Side-chain changes in a nanobody designed against an SprT-like protein

The target is an SprT-like domain-containing protein from Verrucomicrobiota, or possibly one domain of it: MEEERDLFGEKIGPADTPSDPVVRTRSGKDDTLTLHAATLARQINLETLATAVTVSWNPRMRSAAGRAFLKDSRIELNPRLQDLPEEQRADELRRTLLHELAHLVAFERSGQRRIPPHGAEWRQACRDLGIPDEDRCHDLDFQSRRLARKYAYHCPHCRAVIQRVRRLKRRVACYPCCRAHAGGRFDARFQLVERRLG

The starting binder is a nanobody (VHH): EVQLVESGGGLVQAGGSLRLFCAASGFPLLFYDVAWLRQAPGKRREWVALIEFMGGTYYADSVKDRFTISRDNAKNTVSLQMNSLKPEDTAIYFCARISKGRYDLWGQGTQVTVSS

Predicted starting complex, target first:
């Protein structure tokens, strides 16, 4: 019995489109992610860090996905993480948050002394936070490869973004939205809007 | 040893309420988008509600304003408060973890039966 599932799971419905869109913070403290970081620190018995840690969005961050400020127990995240495709966004946010939190954990455990940033203490923090080994060395670089992509196209309905090297020469609509709301046919409500990338 | 376990199902009269719980073991649930889905007899499994890693909540039109999904990070659980229940809400309810754009971990389900 074949169904609309991938090899390891089930997709149900044509889209997980929200009923009421949530407006996300792109600058300043993020109370939800701060609570997540605090909860994680508490779960590994670092109460001092748990009460001190903050997570914020920094819209002026250019190349890095995130940064840890050890003395302040502070994590800053690049709001462009929120612009990633939906299927990657949560995973990349999680990876970035945990990577930076591991720095704060290692710093706290070492008595707030200088340690190698990705040395044994950081690696142990990653293990305790549940980060897979292959994720420990990855940082997103939002500056790289933009020279190959000159155009962004976004859906005004679902806000998905597609980046292209060349301009689209004809009107193109967001296929997932057209599939979900227009029987798979072109519908101008979902026509992609072009933005030139610098 | 990673798993999701649903609980809180049962028999309730129309107009009543139930609260379902999805408990995770072996991993921190707060890192994941989590969905509730349901499957009525003879029907395909359908999406009901979603709570994002970042805290946003979303609902299928058929349950909007009656159901509330929430997260308790300290208990490592996600719950579904179901109010104003109707017979058409009768189904097995599943929670599922979302990773890489798909459901990659499922609970075994909990039966909800709404009598008229």
């Amino acid at each position: 019995m074949e169904e609309e599932r991938d090899l390891f799971g089930e997709k149900i419905g044509p889209a997980d489109t929200p009923s009421d869109p949530v407006v996300r913070t792109r600058s300043g403290k993020d109370d939800t992610l701060t609570l997540h970081a605090a909860t994680l620190a508490r779960q590994i018995n670092l109460e001092t860090l748990a009460t001190a840690v903050t997570v914020s969005w920094n819209p002026r961050m250019r190349s890095a996905a995130g940064r840890a400020f050890l003395k302040d127990s502070r994590i800053e995240l690049n709001p462009r993480l929120q612009d990633l495709p939906e299927e990657q966004r949560a995973d990349e946010l999680r990876r970035t948050l945990l990577h930076e939190l591991a720095h704060l954990v290692a710093f706290e455990r070492s008595g707030q002394r200088r340690i190698p940033p990705h040395g044994a203490e950081w690696r142990q923090a990653c293990r305790d936070l549940g980060i897979p080994d292959e994720d420990r060395c990855h940082d997103l670089d939002f500056q790289s490869r933009r020279l190959a992509r000159k155009y962004a196209y976004h859906c005004p309905h679902c806000r998905a973004v597609i980046q292209r090297v060349r301009r689209l020469k004809r009107r193109v609509a967001c296929y997932p939205c057209c599939r979900a709301h227009a029987g798979g046919r072109f519908d101008a409500r979902f026509q992609l809007v072009e933005r030139r990338l610098g | 040893e990673v798993q999701l376990v649903e609980s809180g199902g049962g028999l309730v009269q129309a107009g009543g309420s139930l609260r379902l719980f999805c408990a995770a073991s072996g991993f921190p649930l707060l890192f994941y988008d989590v969905a509730w889905l349901r499957q009525a007899p003879g029907k395909r499994r359908e999406w009901v509600a979603l709570i994002e890693f970042m805290g946003g909540t979303y609902y299928a039109d058929s349950v909007k304003d009656r159901f509330t999904i929430s997260r308790d990070n300290a208990k490592n659980t996600v719950s579904l408060q179901m109010n104003s229940l109707k017979p058409e809400d009768t189904a097995i309810y599943f929670c599922a973890r979302i990773s890489k754009g798909r459901y990659d971990l499922w609970g075994q389900g909990t039966q909800v039966t709404v009598s008229s």

The site centres on two helical stretches of the target, T32 to Q43 and E87 to L98, where leucines lie among polar and charged residues. Target W57, on a strand, and the mostly looped N-terminal segment lie alongside. The starting binder meets this surface mainly through CDR1 and CDR2.

Numbering runs sequentially along each chain, not by an antibody scheme, and residues belong to the binder unless assigned to the target. All structures and effects on binding are computed, not measured. Each mutant is made from, and compared with, the baseline, meaning the best design so far.

1. P28N/R102K comes out ahead in the prediction and becomes the baseline. In CDR1, P28 rests against target L40, whereas N28 uses its polar character in a hydrogen bond to target Q43. In CDR3, R102 lies against target F8, but K102 only grazes target M1 and P14. The binder also moves, bringing I98 against target P14 and giving G101 a backbone-to-backbone hydrogen bond with target E87. The new bonds may explain the gain, but neither change can be credited alone.

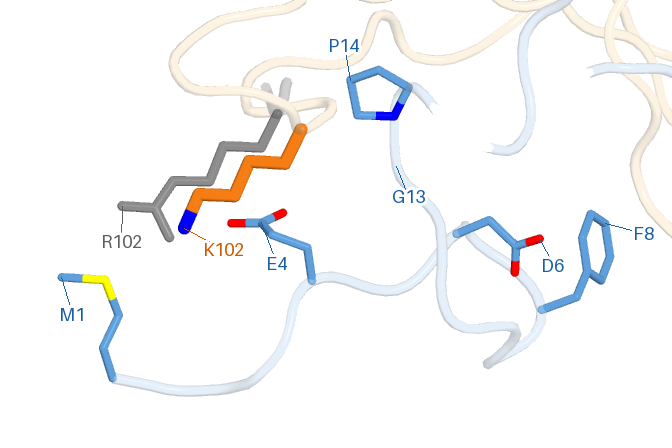
R102K is shown near target M1, F8 and P14, with the old side chain gray, the new one orange and target residues blue. In every panel, a dashed line is a polar contact in that particular model; the description keeps to bonds found in a majority of the models.

2. Y103M scores about level with the baseline and is not kept. This CDR3 tyrosine covers target I12 and G13, and methionine retains only the contact with target I12. As the binder shifts, I98 leaves target P14. These contacts with the N-terminal segment seem to contribute little.

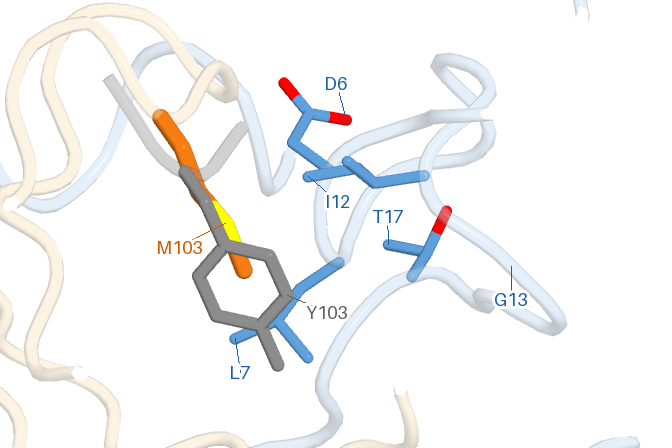
Y103M is shown beside target I12 and G13.

3. F53I/Y58T is expected to help, and both CDR2 changes are carried forward. F53 contacts target L33, H36, L93 and R94. The smaller I53 keeps the backbone hydrogen bond to target H36 and sits against target A90, L93 and R94. Y58 lies on target P18 and S19, whereas T58 merely brushes that loop. In the shifted complex, framework N73 reaches target L35 and I98 loses target P14. Less bulk may let CDR2 settle better against the helices, although the two effects cannot be separated.

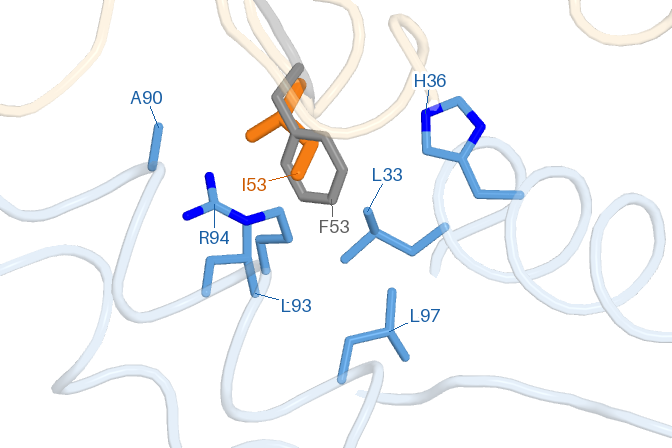
F53I is shown among target L33, H36, A90, L93 and R94.

4. G101D scores far below the baseline and is discarded. In CDR3, the backbone of G101 bonds to the backbone of target E87, but the mutant cannot be placed reliably on the target. Aspartate would bring a negative charge close to target E86 and E87, and any side chain might disturb a backbone shape that suits glycine.

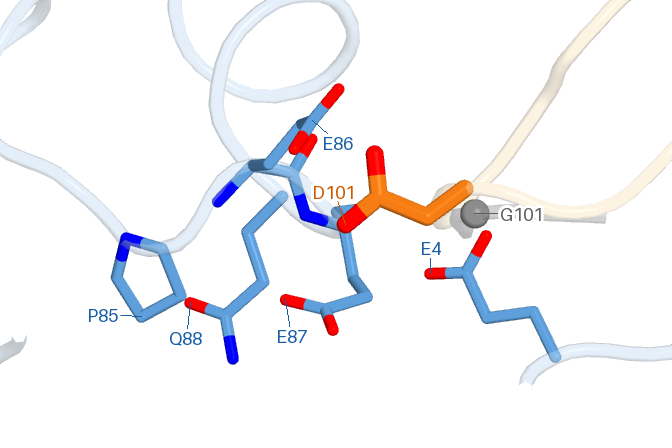
G101D is laid onto the earlier design's pose, near target E86, E87 and Q88.

5. D33S/G101L falls far behind in the prediction. In the baseline, D33 of CDR1 only skims target A90, while G101 bonds to target E87. The mutant yields no dependable complex. Since leucine is uncharged, loss of glycine would explain both mutants at position 101 more simply than repulsion, but D33S may also contribute.

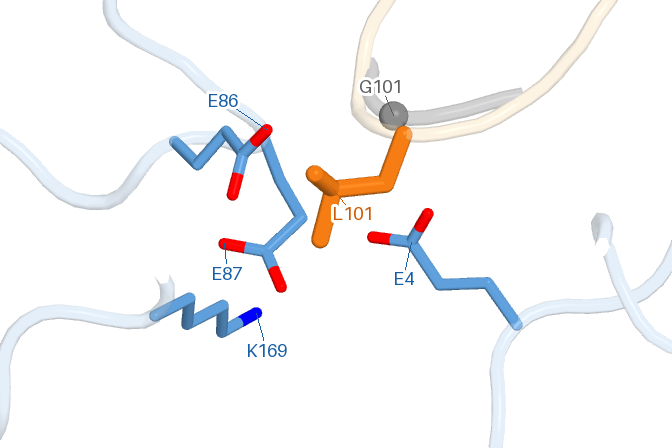
G101L is laid onto the earlier design's pose, near target E86 and E87.

6. D33V is expected to hurt badly. Both aspartate and valine make only marginal contact with target A90, so the local contacts do not explain the result. Elsewhere, the binder moves: M54 loses target Q82, N73 loses target L35, and framework K64 loses its salt bridge to target D20. Position 33 may therefore act indirectly, by helping to set the binder's orientation.

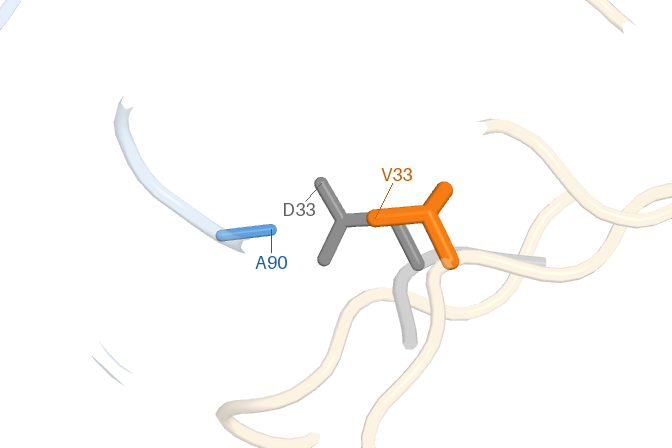
D33V is shown next to target A90.

7. G55Y comes out far behind the baseline in the prediction. G55, in CDR2, lies just within reach of target T32, and with tyrosine there the binder's placement becomes uncertain. A glycine with little contact can still matter, perhaps because it leaves room or allows a turn that other residues resist.

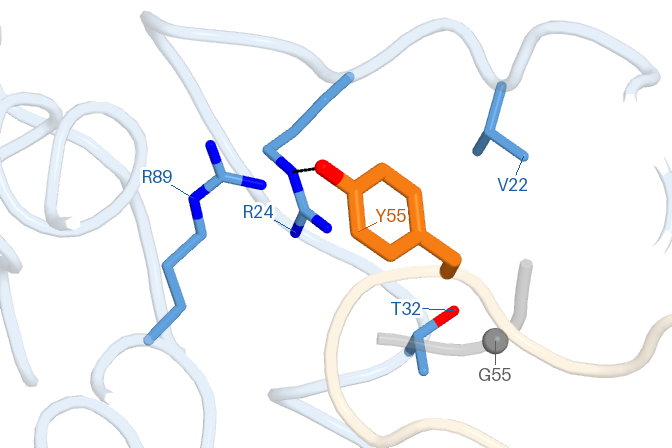
G55Y is shown with target V22, R24, T32 and R89.

8. L30R/Y103Q scores far lower than the baseline. L30, in CDR1, leans on target H36 and T39 and bonds through its backbone to that histidine, while Y103 contacts target D6 and I12. The mutant's contacts cannot be assigned with confidence. Position 103 tolerates methionine, which casts suspicion on the new charge at position 30, but neither change is tested alone.

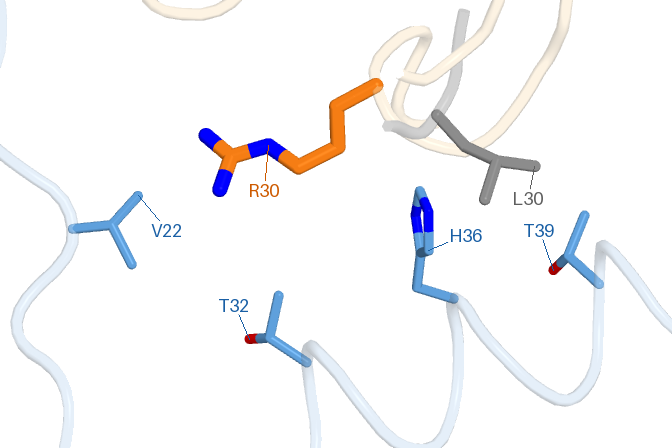
L30R is shown near target T32, H36 and T39.

9. For M54F/K100L, the prediction falls far below the baseline. M54, in CDR2, fits among target R24, W57, Q82 and L93, and K100, in CDR3, makes a backbone hydrogen bond to target D91. No convincing arrangement emerges for the mutant. A rigid ring may not fit where flexible methionine does, though replacing the lysine near acidic target residues could also be costly.

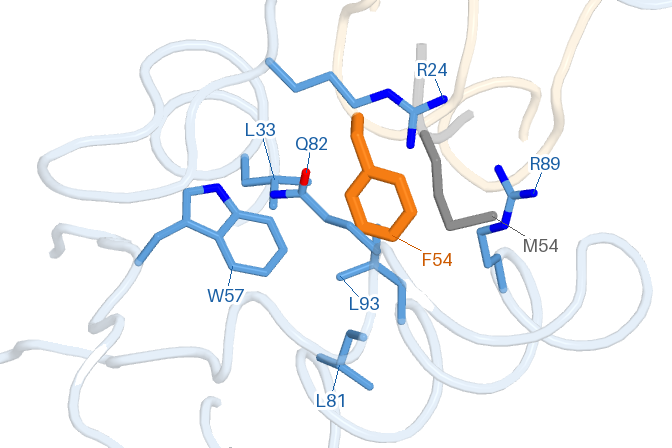
M54F is shown among target R24, W57, Q82 and L93.

10. F31D/Y59F is expected to hurt severely. F31, in CDR1, spans both helices, touching target H36, L40, R94, L97 and L98, whereas Y59, in CDR2, scarcely reaches target P18. The mutant has no well-defined position on the target. Burying a carboxylate among leucines is the likelier cause, although loss of the Y59 hydroxyl cannot be excluded.

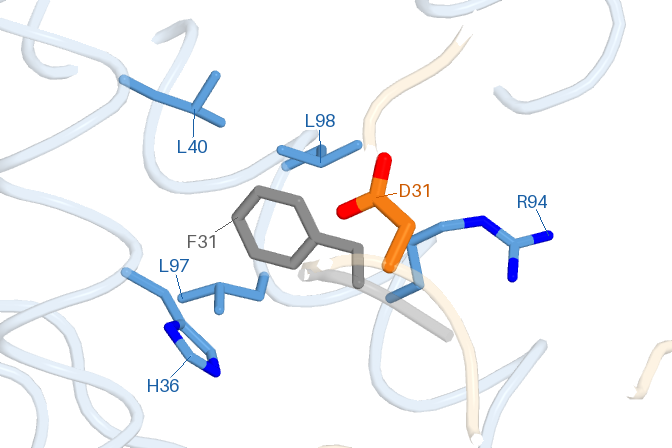
F31D is laid onto the earlier design's pose, among target L40, R94, L97 and L98.

11. G55V/S99G also scores far below the baseline. G55 and the CDR3 residue S99 make only glancing contacts, with target T32 and D91 respectively, and the mutant complex is too uncertain to interpret. Together with G55Y, this suggests a need for glycine at position 55, though S99G might also loosen CDR3.

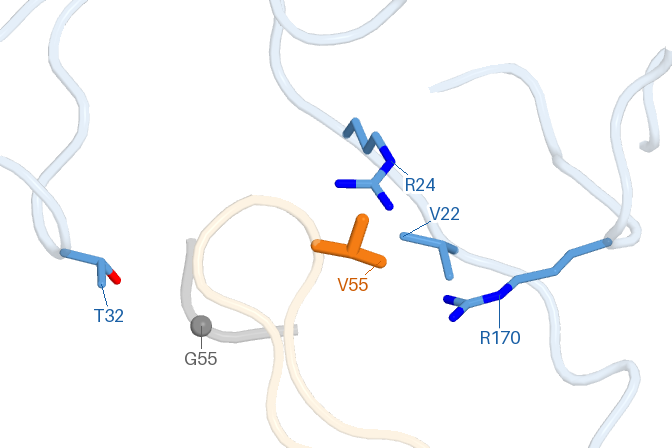
G55V is laid onto the earlier design's pose, near target V22, R24 and T32.

12. L30F scores above the baseline and replaces it. Like leucine, phenylalanine lies against target H36 and T39, but it also reaches target L40. The backbone hydrogen bond to target H36 is absent from this model, so the gain probably comes from broader nonpolar contact along the helix. A preference for such contact would also fit the result for the mutant containing L30R.

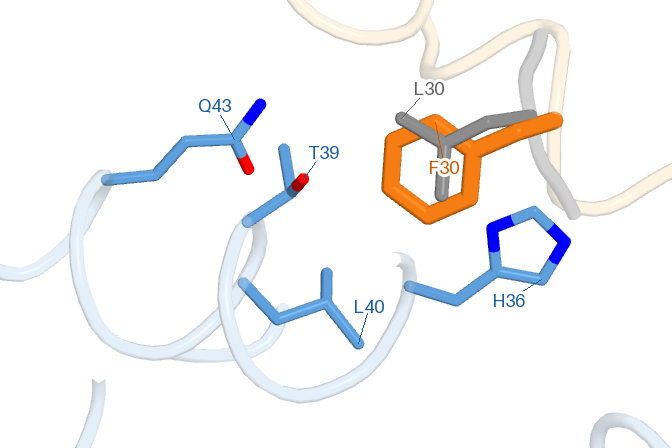
L30F is shown beside target H36, T39, L40 and Q43.

13. K100R leaves the prediction essentially unchanged, so lysine stays. Both residues make the backbone hydrogen bond to target D91. The exchange preserves that bond and the positive charge, and the larger end group of arginine appears to add nothing.

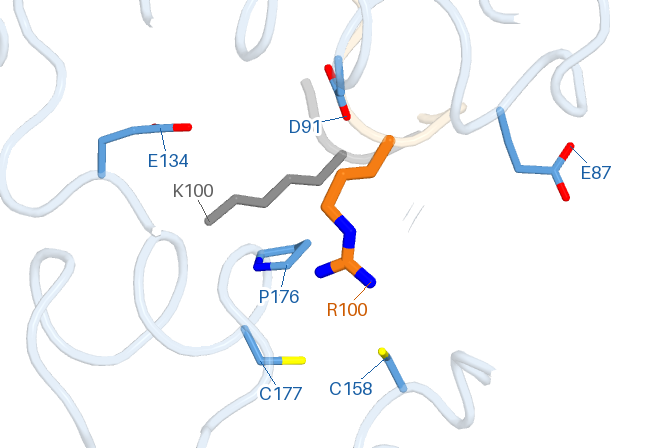
K100R is shown near target E87 and D91.

14. F31L comes out ahead in the prediction and joins the baseline. Leucine keeps the contacts of phenylalanine with target L40, R94 and L98, along with the backbone hydrogen bond to target R94. The partners are the same, so they do not explain the gain. The binder does shift, and a smaller hydrophobic side chain may fit more comfortably beside the enlarged F30.

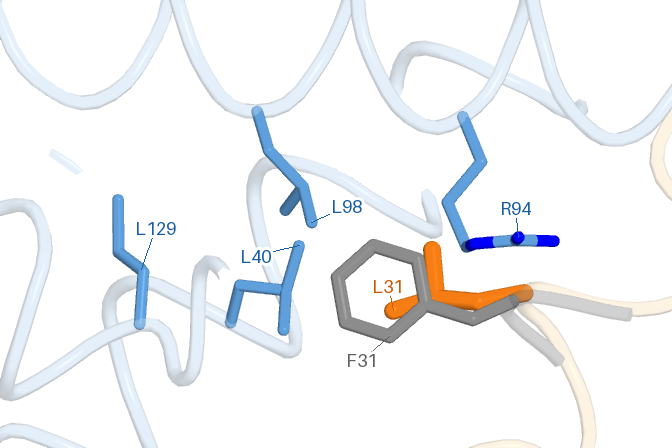
F31L is shown among target L40, R94 and L98.

15. Y32W is expected neither to help nor to hurt, and is not adopted. Either ring at this CDR1 position rests on target R94, although the binder's placement shifts. Aromatic faces pair well with arginine, and tyrosine apparently supplies enough surface already.

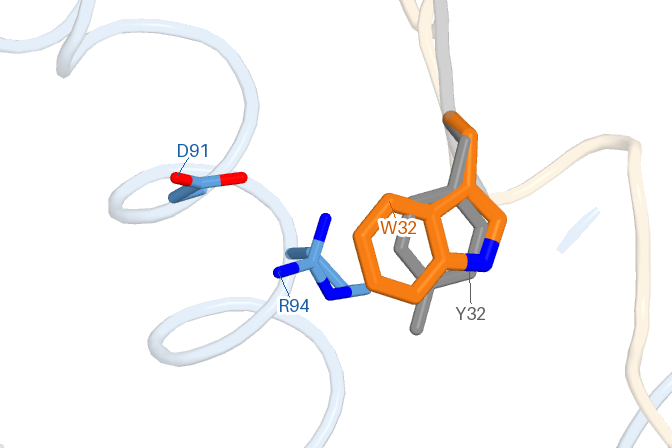
Y32W is shown with target D91 and R94.

16. K100R, now made in the baseline containing L31, again scores about the same and is set aside. The backbone hydrogen bond to target D91 persists. The change in CDR1 has evidently created no new use for arginine here.

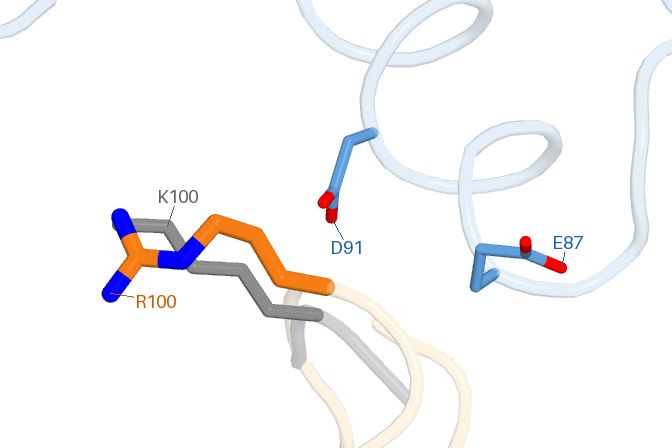
K100R is shown beside target E87 and D91.

17. L31Q drops far behind in the prediction. L31 nestles against target L40, R94 and L98, but the glutamine mutant gives no trustworthy complex. Glutamine is near leucine in size and carries no charge, so polarity is the probable problem. This single change supports the reading of F31D: the patch appears to need a hydrophobic partner.

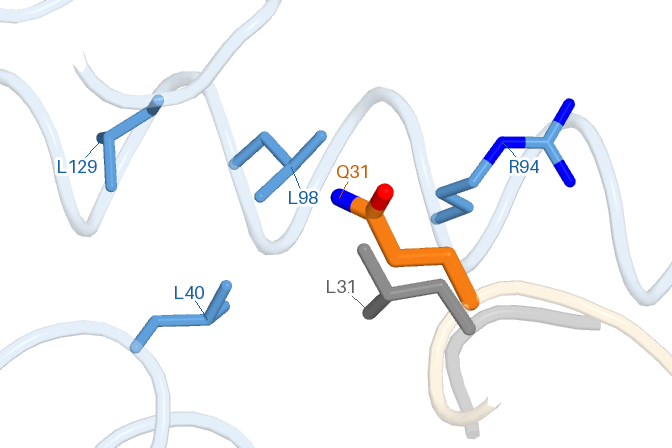
L31Q is laid onto the earlier design's pose, among target L40, R94 and L98.

18. D33N comes out roughly even with the baseline, which is retained. Asparagine, like aspartate, hardly touches target A90. A shift brings T58, I98 and Y103 against target D20, P14 and G13 respectively, without a net predicted benefit. Set beside D33V and the mutant containing D33S, this suggests that the shape and polarity of aspartate matter more than its charge.

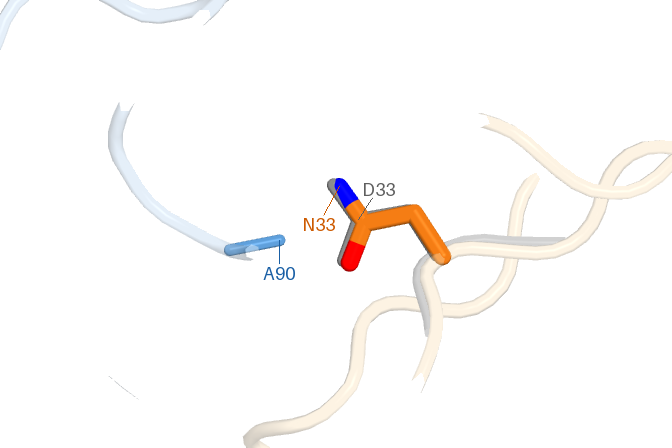
D33N is shown next to target A90.

The best design is mutant 14, which carries P28N/L30F/F31L/F53I/Y58T/R102K. It scores far above the starting nanobody, and its interface is predicted with confidence.

Its sequence is: EVQLVESGGGLVQAGGSLRLFCAASGFNLFLYDVAWLRQAPGKRREWVALIEIMGGTTYADSVKDRFTISRDNAKNTVSLQMNSLKPEDTAIYFCARISKGKYDLWGQGTQVTVSS

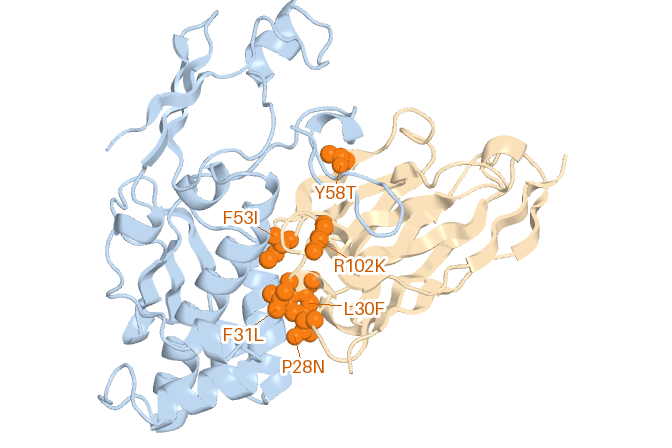
The whole final complex is shown with the target pale blue, the binder pale orange and the side chains that differ from the start as orange spheres.

Against this target, the predictions favor a hydrophobic core supplied by CDR1 and CDR2. An aromatic residue at position 30 covers target H36, T39 and L40, and leucine at 31 sits among target L40, R94 and L98. Isoleucine at 53, introduced together with T58, meets target A90, L93 and R94, while methionine at 54 reaches target R24, W57 and Q82. Fit seems to count for more than bulk, since phenylalanine scores above leucine at position 30 and below it at 31.

Polar contacts surround this core in the model. N28 and N73 form hydrogen bonds with target Q43 and H36, E52 and K64 form salt bridges with target R24 and D20, and positions 100 and 101 make backbone hydrogen bonds with target D91 and E87. Tyrosine or tryptophan serves at 32, lysine or arginine at 100, and tyrosine or methionine at 103.

The predictions favor keeping glycine at 55 and 101 and aspartate or asparagine at 33, and avoiding a polar side chain at 31. On the weaker evidence of paired changes, they also argue against arginine at 30 and a rigid ring at 54.